The target was an archaeal PepSY domain-containing protein: MEAEEALDKAIEFLEKRAGYYFHRLESISLKEGVWIIRFDVGIFAKEVVEVRIDDKTGRVIGFGKISRGA

The starting binder was a nanobody, numbered sequentially rather than by an antibody scheme: QVQLVESGGGLVQAGGSLRLSCAASGRTSNLKAIGWFRQAPGKERESVAAISWSGGSTHYADSVKGRFTISRDNSKNTVYLQMNSLKPEDTAVYYCAASFKSNSYSDRYYVYWGQGTQVTVSS

Predicted structure:
């Protein structure tokens, strides 16, 4: 799948499943058949989350917070 | 990764023209859009114009429509902003930025940013 498609699926997941309505794209990469997409979802302080999407199926296969200072 | 370098800024009299350039290098194959943003002292950064990476679609802020033109050189990884009929309120640092989304007008979808180029329009 293309990066734009993976990003759209990650945003849909963030808003509809994880409840993050504020999000700003931090990075997007494809590693070993997995899209790794990170967002800043913090309102007052930076809070980075990561969505992992399978490149073949387009399914979200991972989601979690990334512990980052600042 | 993608690097963006702006050039073409400077001092110009009101009513004058400037042409900004944005040179993109690195892994550009997944880019879908290049946008120009600007930030004046004490103001929030605002979108100015955007163009699809393929060059097919453009978007302009209402404040610059009819005066500014965004374009892409098909033979280069370079996007231009032609700024005509410049006004003092156009004074700002201008940034180019790149996105993985083709219809991205919000800065929240732009991942790569240049360092900025100053445009100053005097009365």
């Amino acid at each position: 799948m293309e990066a734009e498609e993976a990003l759209d699926k990650a945003i849909e997941f963030l808003e509809k499943r994880a409840g993050y309505y504020f999000h700003r794209l931090e990075s997007i990469s494809l590693k070993e058949g997995v899209w790794i997409i990170r967002f800043d979802v913090g309102i007052f302080a930076k809070e980075v989350v990561e969505v992992r999407i399978d490149d073949k199926t387009g399914r979200v296969i991972g989601f979690g917070k990334i512990s980052r200072g600042a | 990764q993608v690097q963006l370098v702006e050039s073409g800024g400077g001092l110009v009299q009101a009513g004058g023209s400037l042409r900004l350039s944005c040179a993109a290098s690195g892994r550009t194959s997944n880019l879908k859009a290049i946008g120009w943003f600007r930030q004046a002292p004490g103001k929030e950064r605002e979108s100015v114009a955007a163009i699809s990476w393929s060059g097919g679609s453009t978007h302009y802020a209402d404040s610059v429509k009819g005066r500014f033109t965004i374009s892409r050189d098909n033979s280069k990884n370079t996007v231009y902003l032609q700024m005509n009929s410049l006004k003092p309120e156009d004074t700002a640092v201008y940034y180019c930025a790149a996105s993985f989304k083709s219809n991205s007008y919000s800065d929240r979808y732009y991942v790569y940013w240049g360092q900025g180029t100053q445009v100053t329009v005097s009365s």

All structures and outcomes described here are a model's predictions and have not been verified by experiment.

## Mutant 1: Arg108Ser

Arg108Ser shortened a side chain in the binder's CDR3 loop. The starting design could not be placed reliably on the target, so Arg108 had no assignable contacts. With this mutation, the target was predicted to find the binder a looser partner. The mutant could not be placed either, leaving no structural explanation, and the starting design remained the incumbent, the best so far.

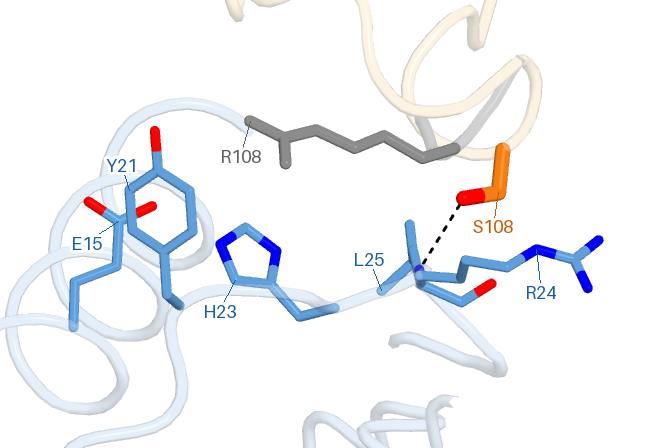
Arg108Ser, with the old side chain in gray, the new one in orange and target residues, including His23, Arg24 and Leu25, in blue. Throughout, dashed lines are the polar contacts of just the one model drawn; the description keeps to bonds found in a majority of the models.

## Mutant 2: Phe100Tyr

Phe100Tyr added a hydroxyl to a CDR3 ring whose contacts were likewise unknown. The outcome was a large gain in predicted binding, and this mutant became the incumbent. The binder now settled into a defined position, with its Tyr100 against target Ala3, in a helix, and Ile28, in a strand. An aromatic ring suits those nonpolar side chains, but no hydrogen bond appeared to explain why the hydroxyl helped.

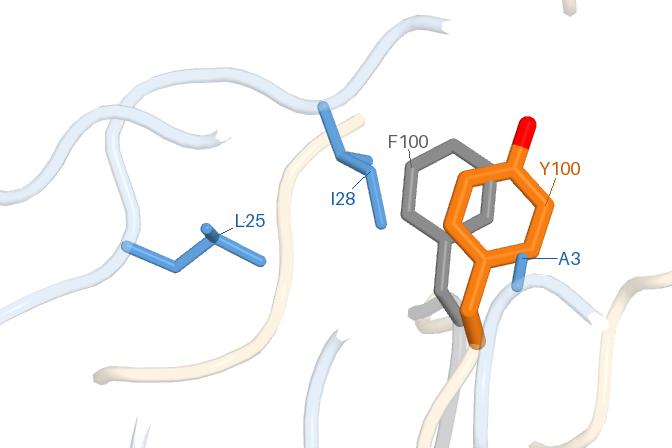
Phe100Tyr with target Ala3, Leu25 and Ile28.

## Mutant 3: Four CDR3 positions

This mutant combined Tyr100Gln, Asp107Phe, Arg108Tyr and Tyr109Pro. In the incumbent, Tyr100 touched target Ala3 and Ile28, and Asp107 formed a salt bridge with target Arg24. Binder Arg108 lay against that arginine and shared a backbone-to-backbone hydrogen bond with target Leu25, while binder Tyr109 touched target Ile11 and His23, hydrogen-bonding to the latter.

For this set, the prediction was a large loss of affinity, and it was dropped. No reliable binding mode remained. Removing two contacting rings and a salt bridge could have been responsible, as could proline's constraint on the backbone.

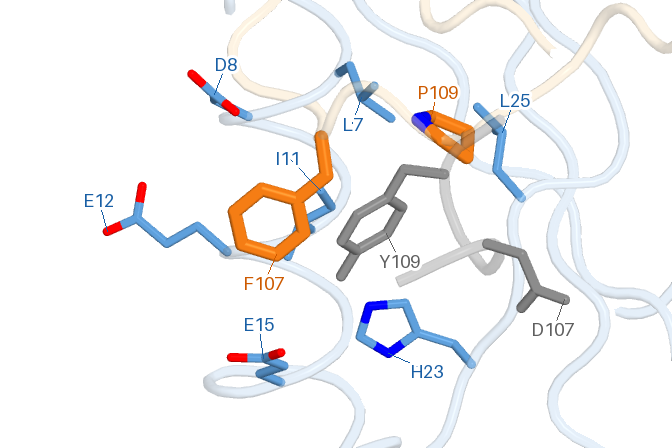
Tyr109Pro and Asp107Phe laid onto the incumbent's pose, with target residues including Ile11, His23 and Leu25.

## Mutant 4: Another CDR3 combination

Ser102Leu, Asp107Asn, Tyr109Ser and Val111Trp came together. Binder Ser102 had hydrogen-bonded to target Glu4 through both backbone and side chain, and binder Val111 had only grazed target Leu25, Glu26 and Ser27. Binder Asp107 and Tyr109 had the contacts just described.

After these mutations, the binder's computed affinity fell far below the incumbent's. The model could no longer place it with confidence, plausibly because several polar contacts were disrupted at once, though no single mutation could be blamed.

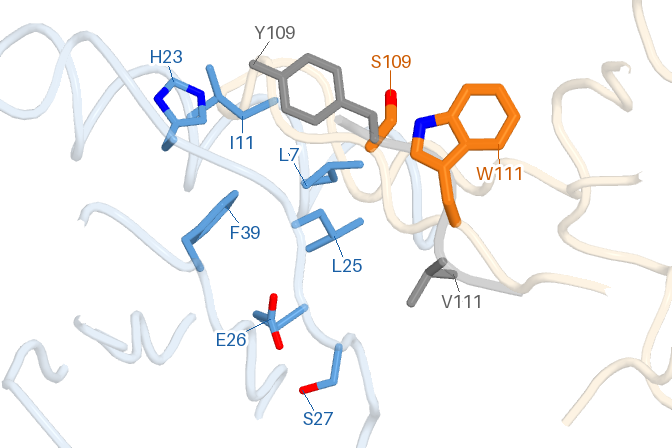
Tyr109Ser and Val111Trp laid onto the incumbent's pose, with target residues including Ile11, His23, Leu25 and Ser27.

## Mutant 5: Lys32Arg and Arg108Gln

Lys32Arg changed a CDR1 residue that formed a salt bridge with target Glu2 and touched Glu4. Arg108Gln changed the residue lying along target Arg24 and Leu25. With both built in, the target was expected to find the binder a much looser partner. The complex became uncertain, so its contacts could not show which mutation was costly, and the pair was set aside.

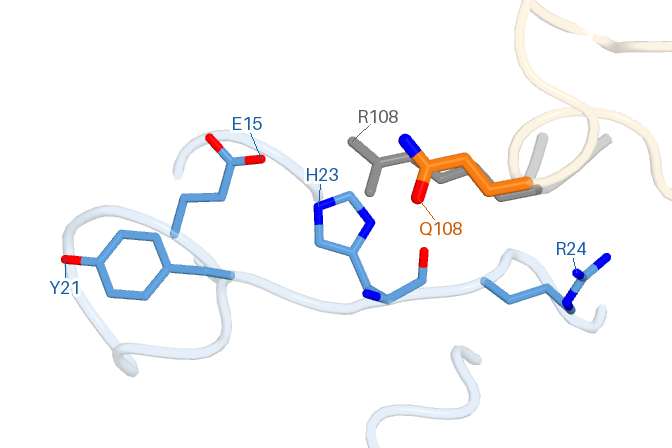
Arg108Gln with target Glu15, Tyr21, His23 and Arg24.

## Mutant 6: Arg108Asn

Arg108Asn alone put a short amide in place of the long side chain resting on target Arg24. The outcome was a large loss of modelled binding, with no dependable placement. Asparagine could in principle keep the backbone bond to target Leu25, so the result suggested that the side chain also mattered, perhaps through packing or loop shape.

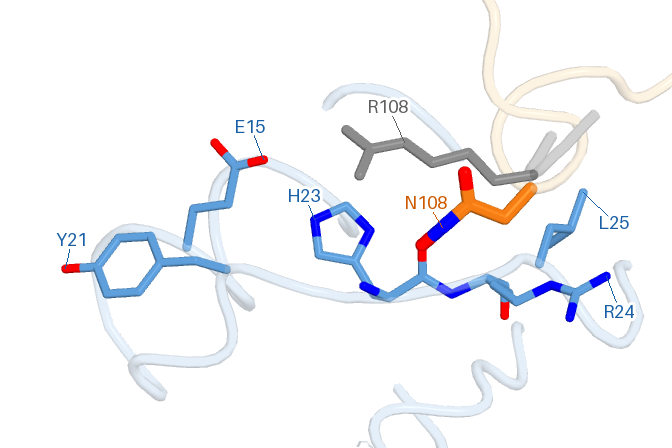
Arg108Asn with target residues including His23, Arg24 and Leu25.

## Mutant 7: Lys101Asn

Lys101Asn replaced a CDR3 lysine that lay across Leu7 and Ile11 of the target helix and formed a salt bridge with its Asp8. The predicted result was a steep drop in affinity, and no convincing complex emerged. Lysine offers a nonpolar stem and a charged tip, matching this mixed surface, and the short, neutral asparagine probably supplied neither.

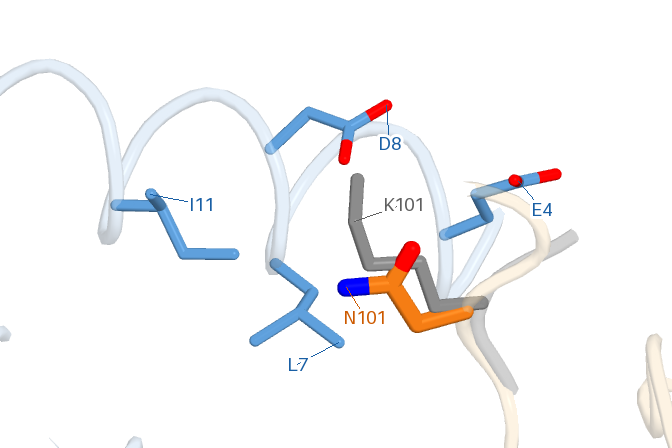
Lys101Asn laid onto the incumbent's pose, with target Glu4, Leu7, Asp8 and Ile11.

## Mutant 8: Arg108Trp

Arg108Trp put a bulky ring where arginine had contacted target Arg24 and Leu25. After the mutation, the binder showed far lower predicted affinity than the incumbent, still mutant 2. Its position on the target was unresolved. Size alone apparently could not substitute for arginine, and a rigid indole may have fitted poorly beside the target strand.

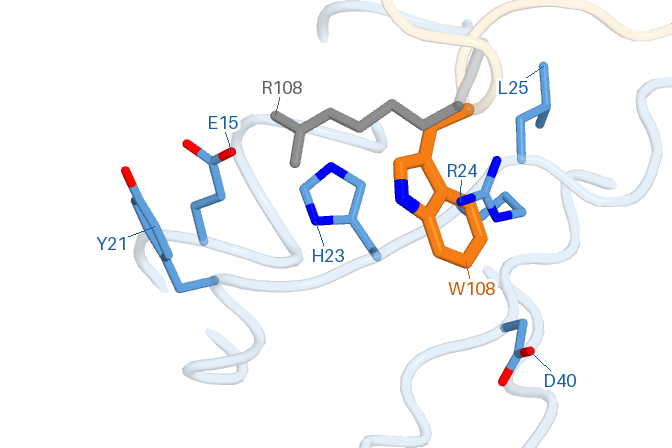
Arg108Trp laid onto the incumbent's pose, with target residues including Tyr21, His23, Arg24 and Leu25.

## Mutant 9: Lys101Arg

Lys101Arg preserved the positive charge at the position touching target Leu7, Asp8 and Ile11. With arginine there, the target was predicted to find the binder a far looser partner. No trustworthy arrangement was found. Together with Lys101Asn, this suggested that the site depended on lysine's particular reach and slim shape, which a broad guanidinium group could not reproduce.

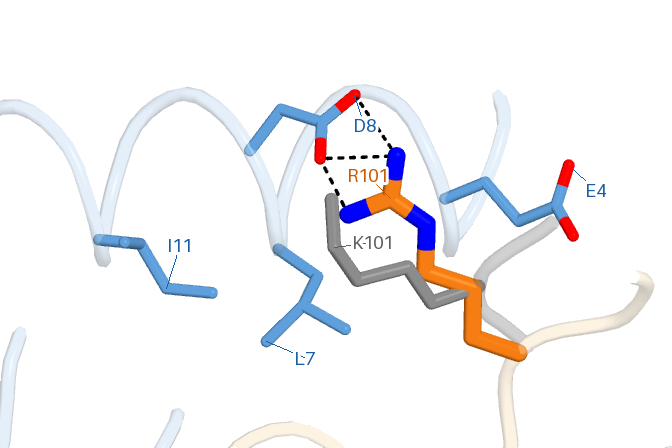
Lys101Arg with target Glu4, Leu7, Asp8 and Ile11.

## Mutant 10: Tyr105Trp

Tyr105Trp enlarged a CDR3 residue that had no consistent contact with the target. The outcome was a gain in computed binding, making this the new incumbent. Trp105 made no lasting contact either, but binder Arg108 gained hydrogen bonds to the backbone and side chain of target His23, and binder Val111 now packed against target Ser27. The tryptophan may have acted indirectly, by adjusting the loop's shape.

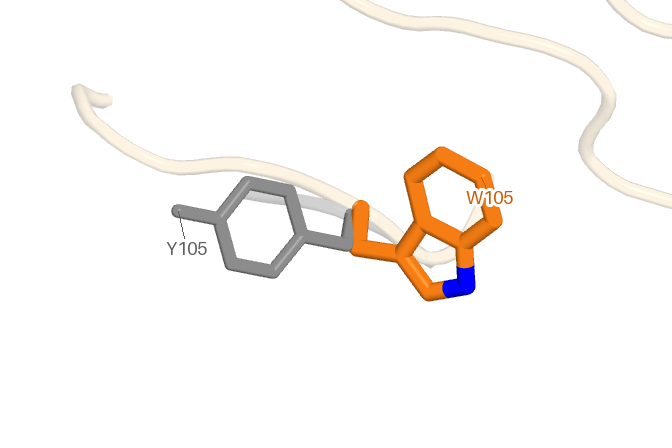
Tyr105Trp, with no target residue near enough to be drawn.

## Mutant 11: CDR1 and CDR3 together

This mutant carried Leu31Asn, Lys32Arg, Tyr100Phe and Val111Leu. In the incumbent, Leu31 had no regular target contact, Lys32 touched only target Glu4, Tyr100 lay on target Ala3 and Ile28, and Val111 met target Leu25 and Ser27. After the four mutations, predicted affinity rose above the incumbent's, and all were carried forward.

Binder Arg32 formed salt bridges with target Glu2 and Glu4, and the longer Leu111 added target Glu26 to its contacts. Either could have helped, but neither was tested alone. Binder Phe100 kept the tyrosine's packing, so the hydroxyl seemed dispensable in this setting. Elsewhere in the binder, Asn31 made no stable contact, Asn30 gained one with target Ala3, and Arg108 lost its hydrogen bonds to target His23.

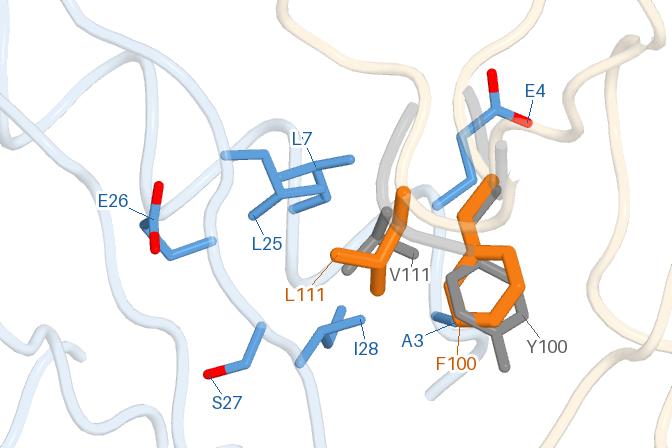
Val111Leu and Tyr100Phe with target residues including Ala3, Leu25, Glu26, Ser27 and Ile28.

## Mutant 12: Leu111Phe

Leu111Phe introduced a ring where leucine lay along target Leu25, Glu26 and Ser27. The model predicted a large loss of affinity and gave no reliable binding mode. Since valine and leucine had both been accommodated, an aromatic ring was probably too bulky or rigid here, which would also fit the result for mutant 4, containing Val111Trp.

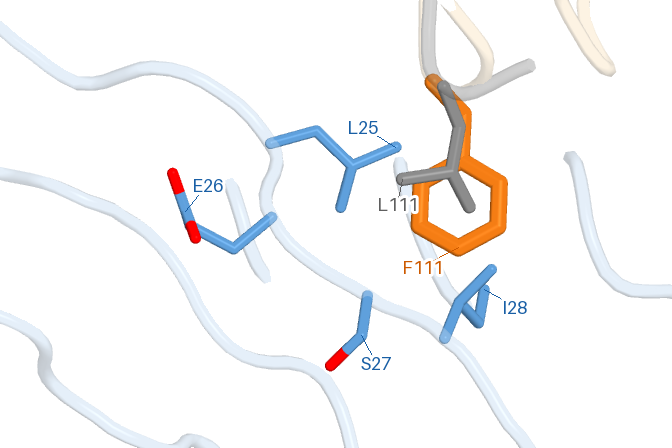
Leu111Phe with target Leu25, Glu26, Ser27 and Ile28.

## Mutant 13: Ile34Met and Arg108Gln

Ile34Met altered a CDR1 residue without persistent target contacts. Arg108Gln replaced an arginine that now packed against target His23 and Arg24 and hydrogen-bonded to the backbones of target Tyr21 and Leu25. With this pair, the target was expected to find the binder a tighter partner, and the mutant became the incumbent.

Binder Gln108 kept the backbone bond to target Leu25 and bonded to the backbone of target His23, while binder Lys101 regained its packing on target Leu7. Binder Met34 made no steady contact. Credit could not be divided between the two mutations. This design contained both mutations of mutant 5, so their effect evidently depended on the surrounding sequence.

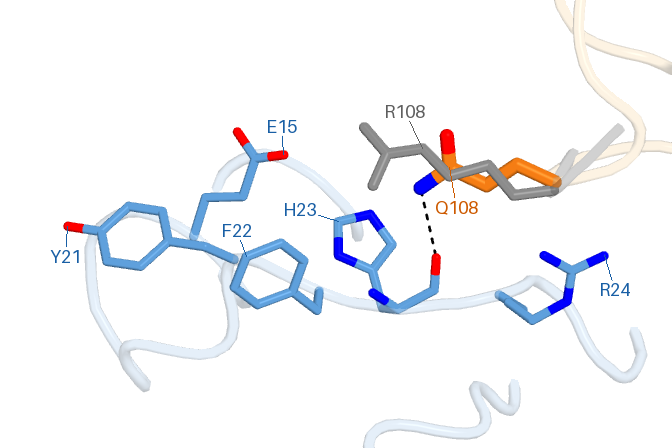
Arg108Gln with target residues including Tyr21, His23 and Arg24.

## Mutant 14: Gln108Asn

Gln108Asn removed one methylene from the residue bonded to the backbones of target His23 and Leu25. The outcome was a loss of predicted binding, so glutamine stayed. Asn108 kept both bonds and even touched target Arg24, but binder Lys101 lost its contact with target Leu7. The shorter side chain may have shifted the loop, at a cost elsewhere in the interface.

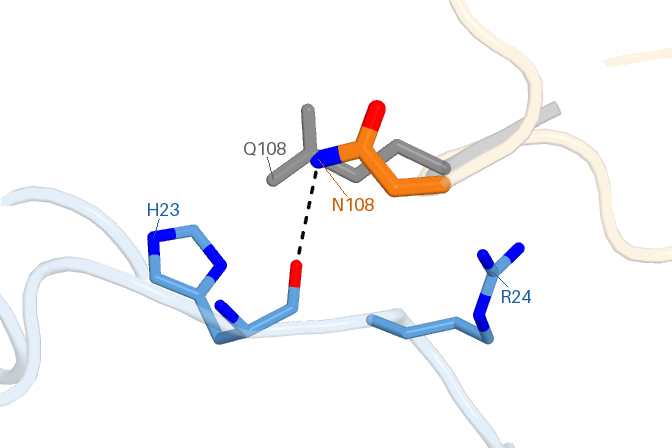
Gln108Asn with target His23 and Arg24.

## Mutant 15: Asn30Asp and Tyr109Phe

Asn30Asp added a negative charge to the residue touching target Ala3. Tyr109Phe removed the hydroxyl from a residue that packed against target Ile11 and His23 and hydrogen-bonded to the histidine. For this pair, the computed outcome was a large loss of affinity.

Binder Asp30 still touched target Ala3 but sat near the like-charged target Glu2. Binder Phe109 kept only target Ile11, and binder Lys101 slipped off target Leu7. Charge repulsion and the lost histidine contacts were both plausible causes.

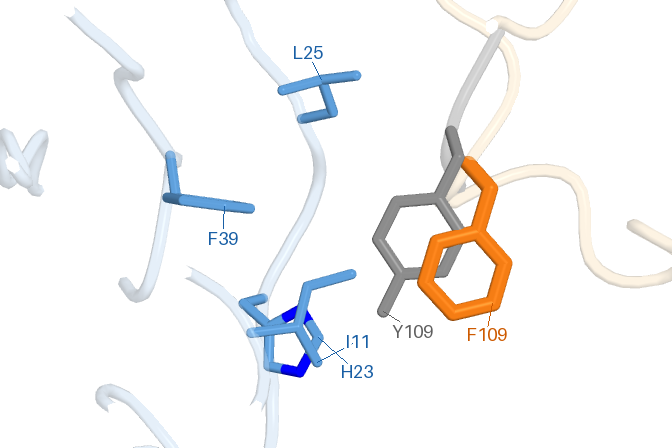
Tyr109Phe with target Ile11, His23, Leu25 and Phe39.

## Mutant 16: Ser102Phe

Ser102Phe replaced the small residue whose backbone and hydroxyl both bonded to target Glu4. After this mutation, the binder's modelled affinity was far below the incumbent's, and its placement was uncertain. Phenylalanine cannot make the side-chain hydrogen bond, and its bulk may also have kept the backbone from approaching the glutamate.

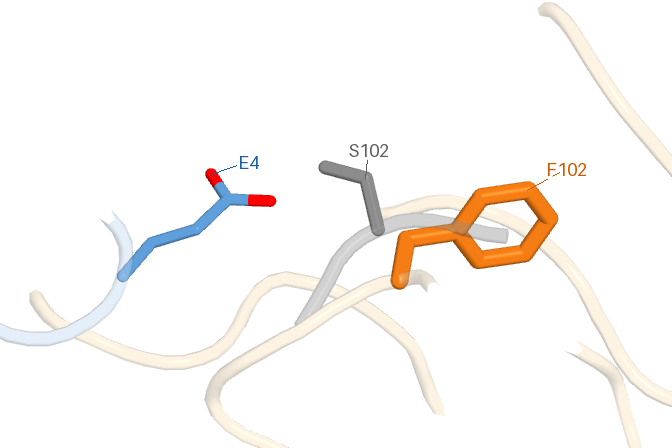
Ser102Phe laid onto the incumbent's pose, with target Glu4.

## Mutant 17: Positions 30, 100, 108 and 109

This mutant combined Asn30Asp, Phe100Trp, Gln108Tyr and Tyr109Leu. On the target, the old residues had contacted, respectively, Ala3; Ala3 and Ile28; the backbones of His23 and Leu25; and Ile11 and His23. With all four installed, the target was predicted to find the binder a much looser partner. No credible complex remained to separate their effects, though the mutant shared two suspected liabilities with mutant 15: an acid at binder position 30 and no hydroxyl at 109.

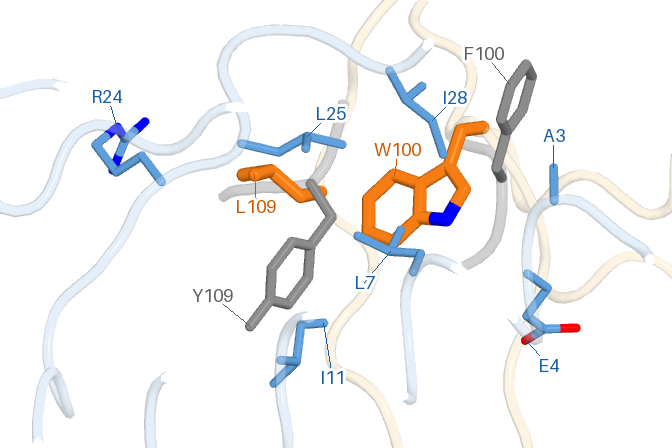
Phe100Trp and Tyr109Leu laid onto the incumbent's pose, with target residues including Ala3, Ile11 and Ile28.

## The overall best design

Mutant 13 was the best design: QVQLVESGGGLVQAGGSLRLSCAASGRTSNNRAMGWFRQAPGKERESVAAISWSGGSTHYADSVKGRFTISRDNSKNTVYLQMNSLKPEDTAVYYCAASFKSNSWSDQYYLYWGQGTQVTVSS

It differed from the start by Leu31Asn, Lys32Arg, Ile34Met, Tyr105Trp, Arg108Gln and Val111Leu, position 100 having returned to phenylalanine. Its predicted binding was far better than the starting design's, and its interface was modelled with confidence.

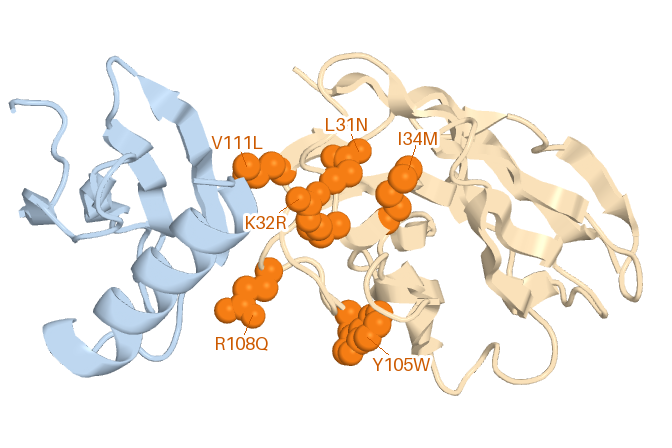
The final complex, with the target in pale blue, the binder in pale orange and side chains that differ from the start as orange spheres.

## What the predictions favored

Around the target's acidic helix, the predictions favored positive charges and hydrogen-bond donors. Binder Arg32 paired with target Glu2 and Glu4, the small binder Ser102 bonded to target Glu4, and binder Lys101 crossed target Leu7 and Ile11 while pairing with Asp8. A neutral binder Asn30 rested on target Ala3, and phenylalanine or tyrosine at binder position 100 spanned target Ala3 and Ile28, although only tyrosine gave a defined complex in the starting sequence.

Along the target strand, they favored binder Asp107 opposite target Arg24, binder Gln108 bonded to the backbones of target His23 and Leu25, and binder Tyr109, hydroxyl intact, against target Ile11 and His23. The aliphatic binder Leu111 covered target Leu25 through Ile28. Tryptophan at binder position 105 helped without a steady contact of its own.

The binder substitutions to avoid, on the evidence of single mutations, were asparagine or even arginine at 101, phenylalanine at 102 or 111, and serine, asparagine or tryptophan at 108. An acid at 30 and loss of the tyrosine at 109 also looked unfavorable, but were seen only alongside other mutations.